The target was the gliding motility lipoprotein GldH from a Cyclobacteriaceae bacterium.

Target sequence: MRNLIMFYACMLALSACDETRLYEKNEDFKNRYWLAADQPTFEFDVDDKGTYNLYFTIRNESDYPNSNIYFTYHLTDSAGNTLEKKLTNQFLFDKKTGRPFGSTGLGYVYEHQFSMLENYSFKNPGTYTMRFEQFMRTDTLRGVLSVGLRVEKSQNSN
Starting binder sequence: EDYNGFSKKQARLLMDVTDEYYDEHPEKPPGDATPELYESLRAYLKEKPDATDEEIEAFIRAFLD

Backbone model:
């Protein structure tokens, strides 16, 4: 009887949620360290033309041993062609003050989202793969709880 | 060789020099010059493919100063 209104509202909410967020997934490190040989890999589909923003996400603990993280990201198409492969350096803590950057701060876990590619155009619809490799000076990078990929459609219409 | 056009060894050298520089200059904004540094170093190495580690270090430090 009144279920049609709830069903209709639910369908509208699902449509609104799909407008910008294409993909978001994380790989959790159960032991709270990221091994150099552990290269988190994410597959996602691009169905529409337009531009996209791709973000690296990381959750770290306050006892992370460095102020920064070097990592590589490697974007490939479904045929295995490399589209992007880049080394980046991102700061998790202010080097001068020791204060964490990041959005939460609660429970001594900090979340960061770093832009890798902004307003990026995929040549074709299809399946793409993003792979991360930590590029620090240690094979065992402690204090990392997860890393992930976020892909969203660009909101820059201008 | 696939790390922004750097070999793995070159990328390690770039990281070492950059980290030493910011350890010496903690007042400088972190990471602001990284994309421009990488592009400039790529161009430098294209013109001087036999550059020594000392020459590369000097280039990086000069860029960051």
């Amino acid at each position: 009887m009144r279920n049609l209104i709830m069903f209709y509202a639910c369908m509208l909410a699902l449509s609104a949620c799909d407008e910008t967020r294409l993909y978001e997934k994380n790989e959790d490190f159960k032991n709270r360290y990221w091994l150099a040989a552990d290269q988190p890999t994410f597959e996602f589909d691009v169905d529409d033309k337009g531009t996209y923003n791709l973000y690296f996400t990381i959750r770290n603990e306050s006892d992370y041993p460095n102020s920064n993280i070097y990592f590589t990201y490697h974007l490939t198409d479904s045929a295995g062609n490399t589209l992007e492969k880049k080394l980046t350096n991102q700061f998790l803590f202010d080097k001068k003050t020791g204060r964490p950057f990041g959005s939460t701060g609660l429970g001594y876990v900090y979340e960061h989202q770093f832009s890798m590619l902004e307003n990026y155009s995929f040549k074709n619809p299809g399946t793409y793969t993003m792979r991360f490799e930590q590029f620090m000076r240690t094979d065992t990078l402690r204090g990392v709880l997860s890393v992930g990929l976020r892909v969203e459609k660009s909101q820059n219409s201008n | 060789e696939d790390y922004n056009g750097f070999s793995k060894k070159q990328a390690r050298l770039l990281m070492d020099v950059t980290d030493e520089y910011y350890d010496e200059h903690p007042e400088k904004p972190p990471g602001d010059a990284t994309p421009e540094l990488y592009e400039s170093l790529r161009a430098y190495l294209k013109e001087k493919p036999d550059a020594t580690d000392e020459e590369i270090e000097a280039f990086i430090r000069a860029f960051l100063d």

All structures and all binding outcomes described here were computed by a structure prediction model; none was measured in an assay.

The first variant carried the swap Met15→Gln in the binder's first helix. In the parent sequence, Met15 lay against the target's Tyr70, Leu87 and Phe135, and its backbone hydrogen-bonded to the target's Arg137. The predicted effect of the swap on affinity was essentially nil, and the parent sequence was kept. Gln15 still rested on Tyr70 and Phe135, and added a side-chain hydrogen bond to the backbone of Phe135, but lost Leu87. The binder's Arg12 also moved close to the target's Arg137, two like charges together. Gln is about as long as Met, so the new polar contact may have offset the lost greasy one.

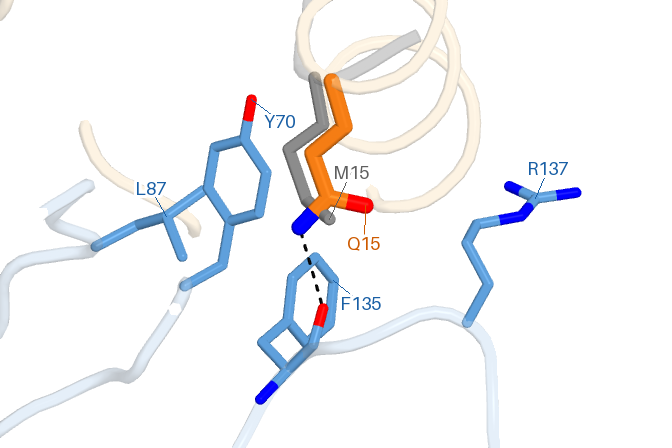
Close-up of Met15→Gln, with the old side chain in gray, the new one in orange and the target's Tyr70, Leu87, Phe135 and Arg137 in blue. Dashes in these pictures mark polar contacts in a single prediction; only those that persist from model to model count as bonds in the text.

The next variant was modified through Ala11→Gly, also in the first helix, where the methyl group of Ala11 touched the target's Phe135. Its predicted affinity for the target fell sharply, and Ala11 was retained. The model reached no reliable placement for the variant, so no new contacts could be read. Glycine removes the small nonpolar contact and is also known to make helices more flexible; either may have contributed.

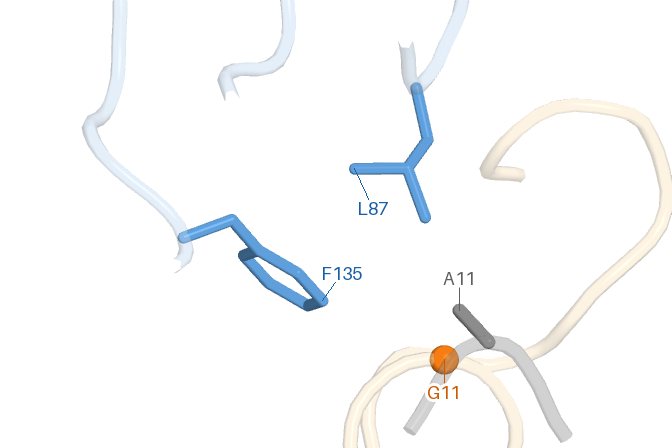
Close-up of Ala11→Gly, with the target's Leu87 and Phe135 shown.

Pro26→Met lay in the loop that follows the first helix. Pro26 made only marginal contact with the target's Lys96. The predicted interaction between the target and this variant was essentially unaffected, and the swap was not carried forward. Met26 reached Lys96 no better than proline had. Around it, the binder's Pro29 took over from Pro30 against the target's Phe91, and Asp32 formed a salt bridge with Lys86, while Asn4 lost its packing on Lys86 and Tyr22 its packing on Lys95. These gains and losses plausibly cancelled.

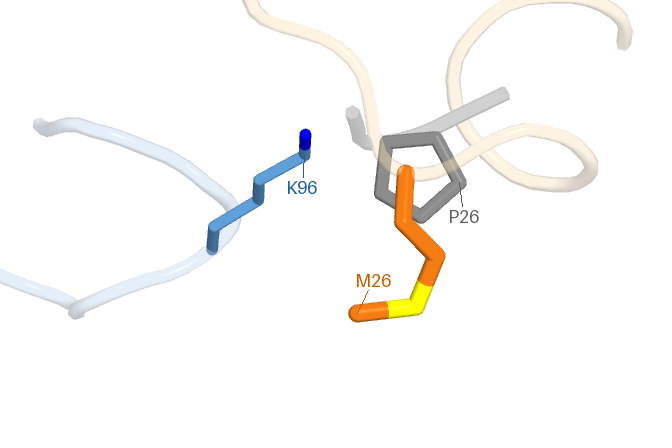
Close-up of Pro26→Met, with the target's Lys96 shown.

In the binder's N-terminal loop, the swap was Asn4→Arg. Asn4 was well engaged: it paired backbone to backbone with the target's Lys85, packed on Lys86, and used its side chain to hydrogen-bond to the backbone of Leu87. When predicted binding was compared, the result was a large loss relative to the parent sequence, which therefore stood. No trustworthy pose emerged for the variant. Arginine is bulkier than asparagine and brings a positive charge to a spot flanked by two target lysines, so repulsion is a likely part of the cause.

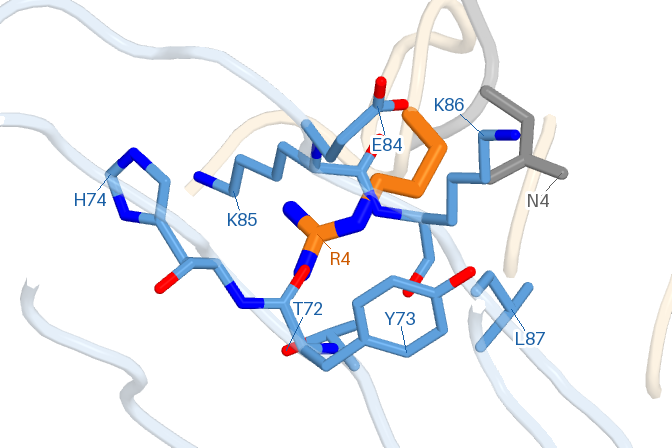
Close-up of Asn4→Arg, the variant laid onto the earlier design's pose, with target residues including Lys85, Lys86 and Leu87 shown.

Asp2→Asn altered the same loop, at a residue that packed on the target's Lys85. The predicted effect on affinity was detrimental, and Asp2 was kept. The model did not place the variant with confidence, so its contacts remain unknown. The two side chains are nearly the same size, which points to the lost negative charge beside a lysine as the probable reason.

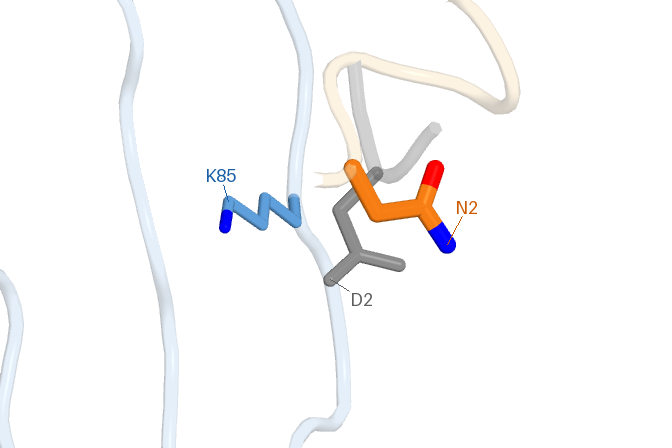
Close-up of Asp2→Asn, with the target's Lys85 shown.

It was through Arg12→Tyr, in the first helix, that the following variant was modified. Arg12 had packed on the target's Phe135 and hydrogen-bonded through its side chain to the backbone of Phe135 and Met136. The predicted affinity rose, and Tyr12 was carried forward into a new parent sequence. Tyr12 gave up those hydrogen bonds but packed on both Phe135 and Arg137, while the neighboring Ala11 lost its contact with Phe135. An aromatic ring suits a phenylalanine, and the swap also took a positive charge away from the vicinity of the target's Arg137; both probably helped.

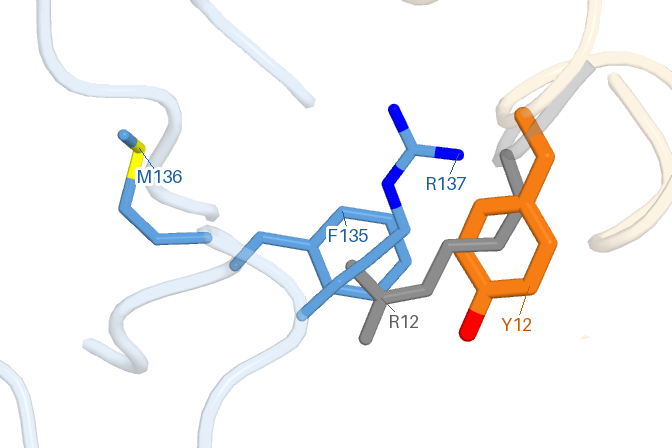
Close-up of Arg12→Tyr, with the target's Phe135, Met136 and Arg137 shown.

Met15→Val returned to position 15, now with Tyr12 present. In this parent sequence, Met15 packed on the target's Tyr70, Leu87, Phe135 and Arg137, and its backbone hydrogen-bonded to Tyr70. The modelled interaction between the target and the variant suffered badly, and Met15 remained. No dependable pose was obtained. Valine is shorter than methionine and probably could not span the same group of residues.

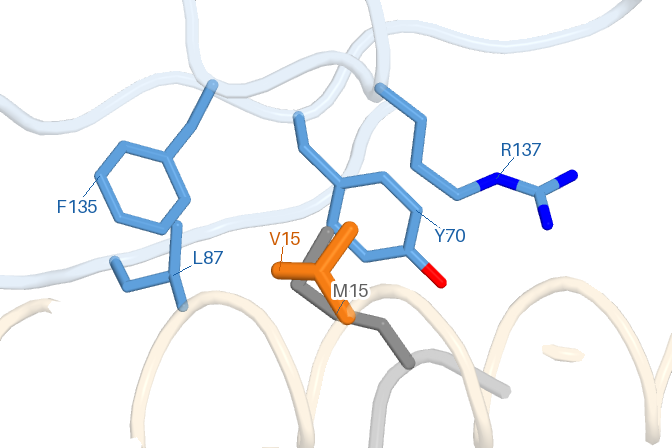
Close-up of Met15→Val, with the target's Tyr70, Leu87, Phe135 and Arg137 shown.

One turn further along the helix, the swap was Asp19→Asn. Asp19 hydrogen-bonded to the target's Tyr70 and packed on it. Predicted binding of this variant showed a loss relative to the parent sequence, and Asp19 was kept. Asn19 hydrogen-bonded to the target's Asn68 instead of Tyr70. Ala11 regained Phe135 and Met15 touched Met136, but Tyr22 came away from Lys95. The loss of a negative charge in the neighborhood of the target's Arg137, together with the loss of Tyr70, is the likeliest explanation.

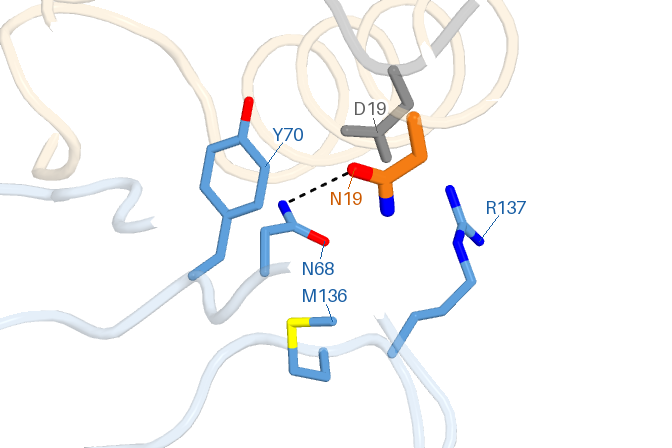
Close-up of Asp19→Asn, with the target's Asn68, Tyr70, Met136 and Arg137 shown.

Pro30→Arg fell in the loop between the binder's helices, where Pro30 packed on the target's Phe91. The predicted effect on affinity was strongly detrimental, and the proline stayed. The variant yielded no pose firm enough to interpret. The swap replaced a compact nonpolar residue with a long, positively charged one, in a region that also contains the target's Lys95, so both the lost greasy contact and charge repulsion may have counted against it.

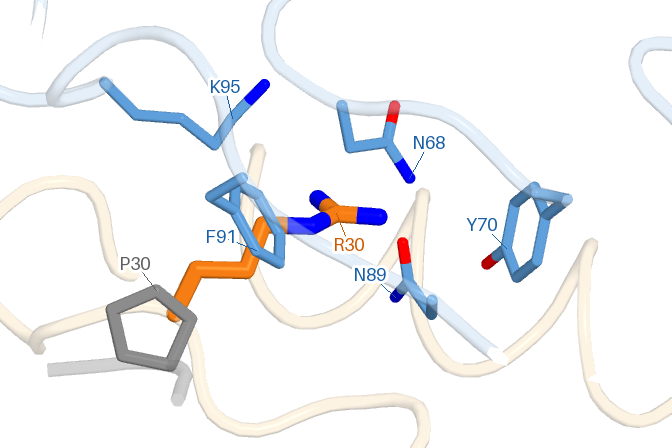
Close-up of Pro30→Arg, the variant laid onto the earlier design's pose, with target residues including Phe91 and Lys95 shown.

With Tyr12→Lys, the binder was modified at a residue that packed on the target's Phe135 and Arg137. Its predicted affinity dropped steeply, and Tyr12 was preserved. Again the model offered no settled arrangement. Lysine has no aromatic ring to set against Phe135, and it puts a positive charge near Arg137, which would be expected to repel it.

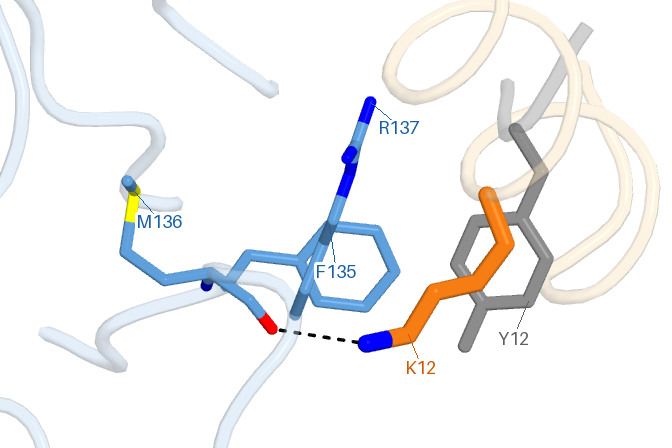
Close-up of Tyr12→Lys, with the target's Phe135, Met136 and Arg137 shown.

Tyr3→Phe removed a single hydroxyl group from the N-terminal loop. Tyr3 packed on the target's Thr72 and Phe135. The predicted interaction with the target was practically unchanged, and the parent sequence went forward as it was. Phe3 kept its contact with Phe135 but lost Thr72, and the binder's Lys8 also let go of Phe135. The retained ring probably supplied most of what this position contributes, with the hydroxyl adding little.

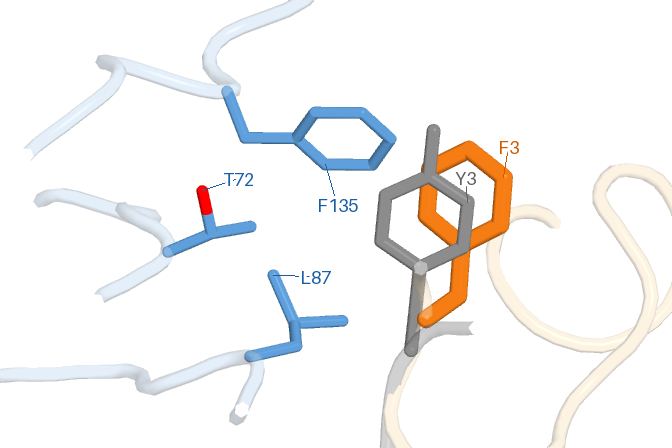
Close-up of Tyr3→Phe, with the target's Thr72, Leu87 and Phe135 shown.

Toward the end of the first helix, the swap Asp23→Glu kept the charge and lengthened the side chain. Asp23 formed a salt bridge with the target's Lys95. Binding to the target was predicted to be weaker than for the parent sequence, so Asp23 was retained. Yet Glu23 preserved the salt bridge and packed on Lys95 as well, and the binder's Tyr38 gained contact with Leu87. The contacts therefore do not explain the loss; the longer side chain may simply fit less well.

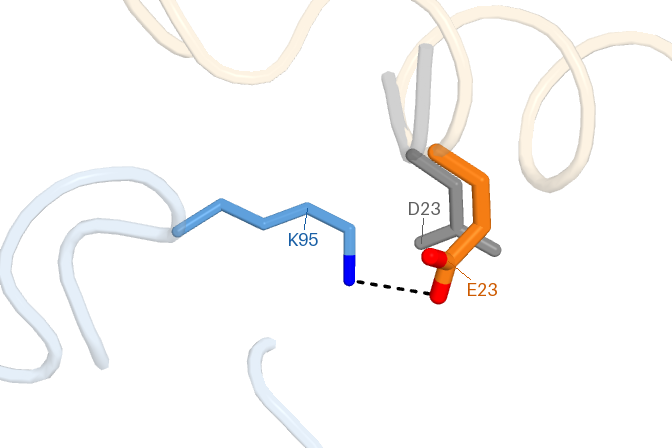
Close-up of Asp23→Glu, with the target's Lys95 shown.

Its neighbor was altered in Tyr22→Glu. Tyr22 packed on the target's Phe91 and Lys95. The swap's predicted effect on affinity was unfavorable, and Tyr22 remained in the parent sequence. Glu22 still lay against Lys95 but no longer touched Phe91, although the binder's Asp19 gained a salt bridge with Arg137. A negative charge beside a lysine should be welcome, so the loss of the aromatic ring from Phe91 probably mattered more.

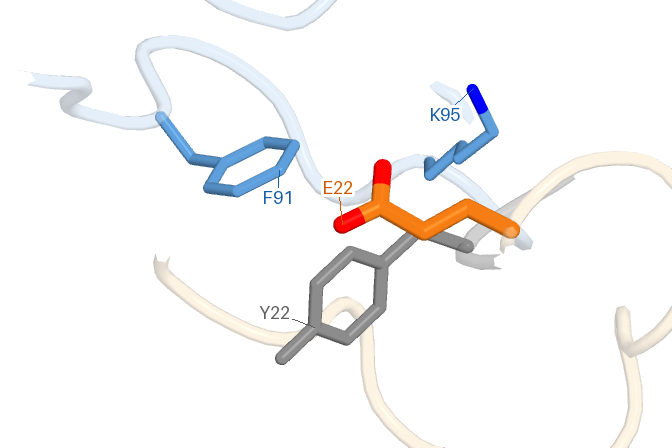
Close-up of Tyr22→Glu, with the target's Phe91 and Lys95 shown.

The next modification came through Pro29→Ala, in the loop between the helices, at a residue with no consistent contact with the target. The variant's predicted affinity rose, and Ala29 joined Tyr12 in the new parent sequence. Ala29 packed on the target's Phe91 and Lys95, while the binder's Lys8 lost Phe135. Alanine is small and nonpolar, and without proline's ring it may have let the loop settle closer to Phe91.

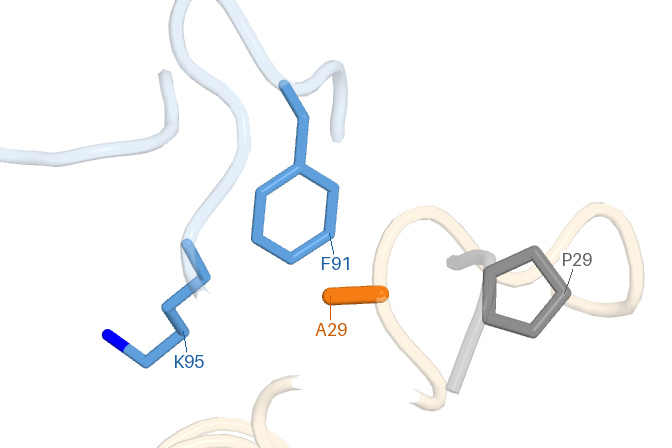
Close-up of Pro29→Ala, with the target's Phe91 and Lys95 shown.

Met15→Trp placed a large aromatic residue at position 15, where Met15 packed on the target's Tyr70, Leu87, Phe135 and Arg137 and its backbone hydrogen-bonded to Tyr70. The interaction between target and variant was predicted to suffer greatly, and methionine was kept. No convincing placement was found. Tryptophan is far bulkier and more rigid than methionine, and was probably too large for the space.

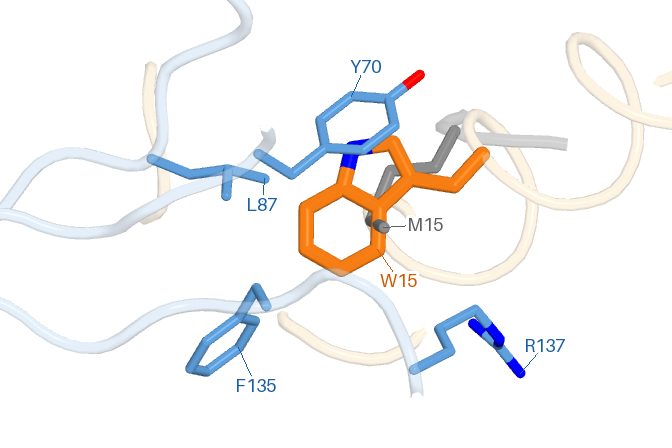
Close-up of Met15→Trp, with the target's Tyr70, Leu87, Phe135 and Arg137 shown.

Ala43→Glu lay in the second helix, at a residue that made no lasting contact with the target. Predicted binding of the variant was on a par with the parent sequence, which was left unaltered. Glu43 made no steady contact either. A position this far from the interface would be expected to have little influence on binding.

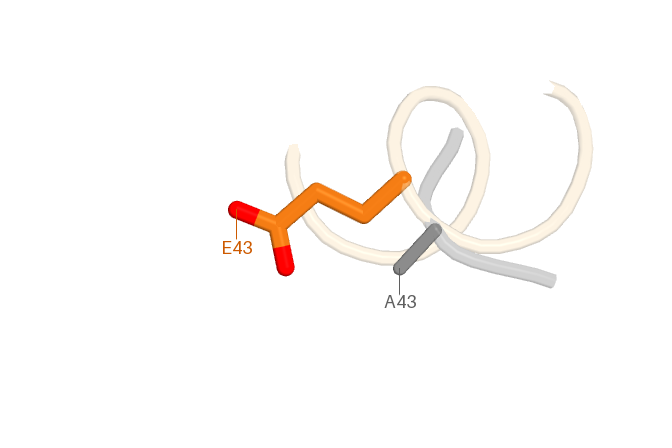
Close-up of Ala43→Glu, where no target residue lies close enough to be drawn.

Tyr38→Glu also changed the second helix, but at a residue that packed on the target's Leu87. The predicted effect on affinity was beneficial, and Glu38 was carried forward alongside Tyr12 and Ala29. The contacts do not account for this: Glu38 hardly reached Leu87, and the binder's Tyr22 lost Phe91. One possibility is that a negative charge was favorable on the side of the binder facing the target's Lys86.

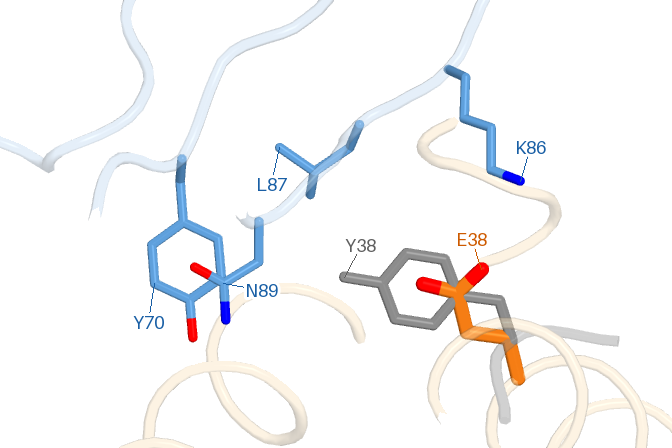
Close-up of Tyr38→Glu, with the target's Tyr70, Lys86, Leu87 and Asn89 shown.

The binder was then modified through Pro26→Glu. In this parent sequence, Pro26 packed on the target's Lys95. The predicted affinity fell, and Pro26 was kept. Glu26 made only slight contact with Lys96 and formed no salt bridge. Tyr3 gained Thr72, Lys8 gained Phe135 and Asp19 gained a salt bridge with Arg137, but Tyr22 lost Lys95 and Ala29 lost both Phe91 and Lys95. The loss of these loop contacts probably outweighed the gains.

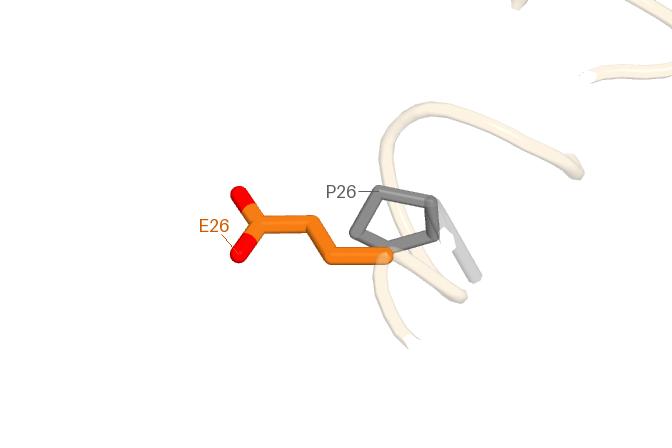
Close-up of Pro26→Glu, the old binder laid onto the new pose, where no target residue lies close enough to be drawn.

Asp19→Asn was also examined in the parent sequence containing Tyr12, Ala29 and Glu38. Asp19 again hydrogen-bonded to the target's Tyr70 and packed on it. The interaction with the target was predicted to suffer severely, and Asp19 stayed. Asn19 once more bonded to Asn68 instead, while Tyr3 gained Thr72, and Lys8 and Ala11 gained Phe135. Those extra contacts did not compensate, which is consistent with a need for the negative charge at this position.

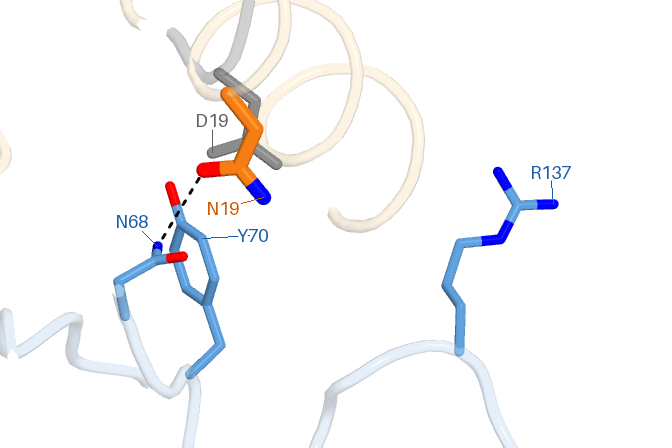
Close-up of Asp19→Asn, with the target's Asn68, Tyr70 and Arg137 shown.

The best design overall was thus the parent sequence carrying Arg12→Tyr, Pro29→Ala and Tyr38→Glu. Each swap had been judged singly against the design before it, and together they gave a predicted affinity far above that of the starting binder.

Final binder sequence: EDYNGFSKKQAYLLMDVTDEYYDEHPEKAPGDATPELEESLRAYLKEKPDATDEEIEAFIRAFLD

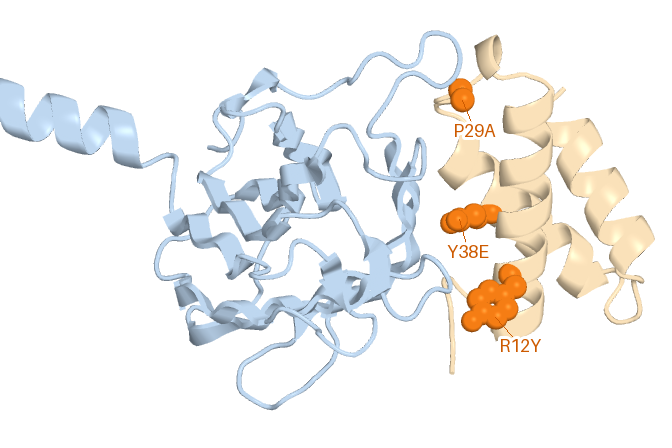
The whole final complex, with the target in pale blue, the binder in pale orange and the side chains that differ from the start as orange spheres.

The predictions favor a binder that meets this target mainly through one face of its first helix, supported by the N-terminal loop and the loop between the helices. At the center, position 12 favored tyrosine over both arginine and lysine, in keeping with a place for an aromatic ring beside the target's Phe135 and for no added positive charge near Arg137. Position 15 favored a long, slender side chain: methionine held throughout, and glutamine matched it in the starting design, though it was not tried alongside Tyr12, whereas valine and tryptophan were both heavily penalized. Position 11 needed at least alanine's methyl group, since glycine was costly.

Acidic residues suited the basic parts of the target. Aspartate was preferred to asparagine at position 2, near Lys85, and in both comparisons at position 19, beside Tyr70 and near Arg137. At position 23, aspartate was preferred even to glutamate, so charge alone was not enough. Asp16 formed a salt bridge with Arg137 in the final model, but no swap tested it. Acidity was not a general remedy either: glutamate was unfavorable at positions 22 and 26, neutral at 43, and helpful at 38 for reasons the contacts leave open.

Around Phe91 and Lys95, the predictions favored tyrosine at position 22, alanine at 29 and proline at 30. Position 26 tolerated methionine in the starting design. Position 3 needed its aromatic ring more than its hydroxyl, though no ring-free residue was tried there, and position 4 favored the compact, polar asparagine. The changes to avoid are added positive charge at positions 4, 12 and 30, bulk or shortening at position 15, and loss of the negative charge at positions 2 and 19.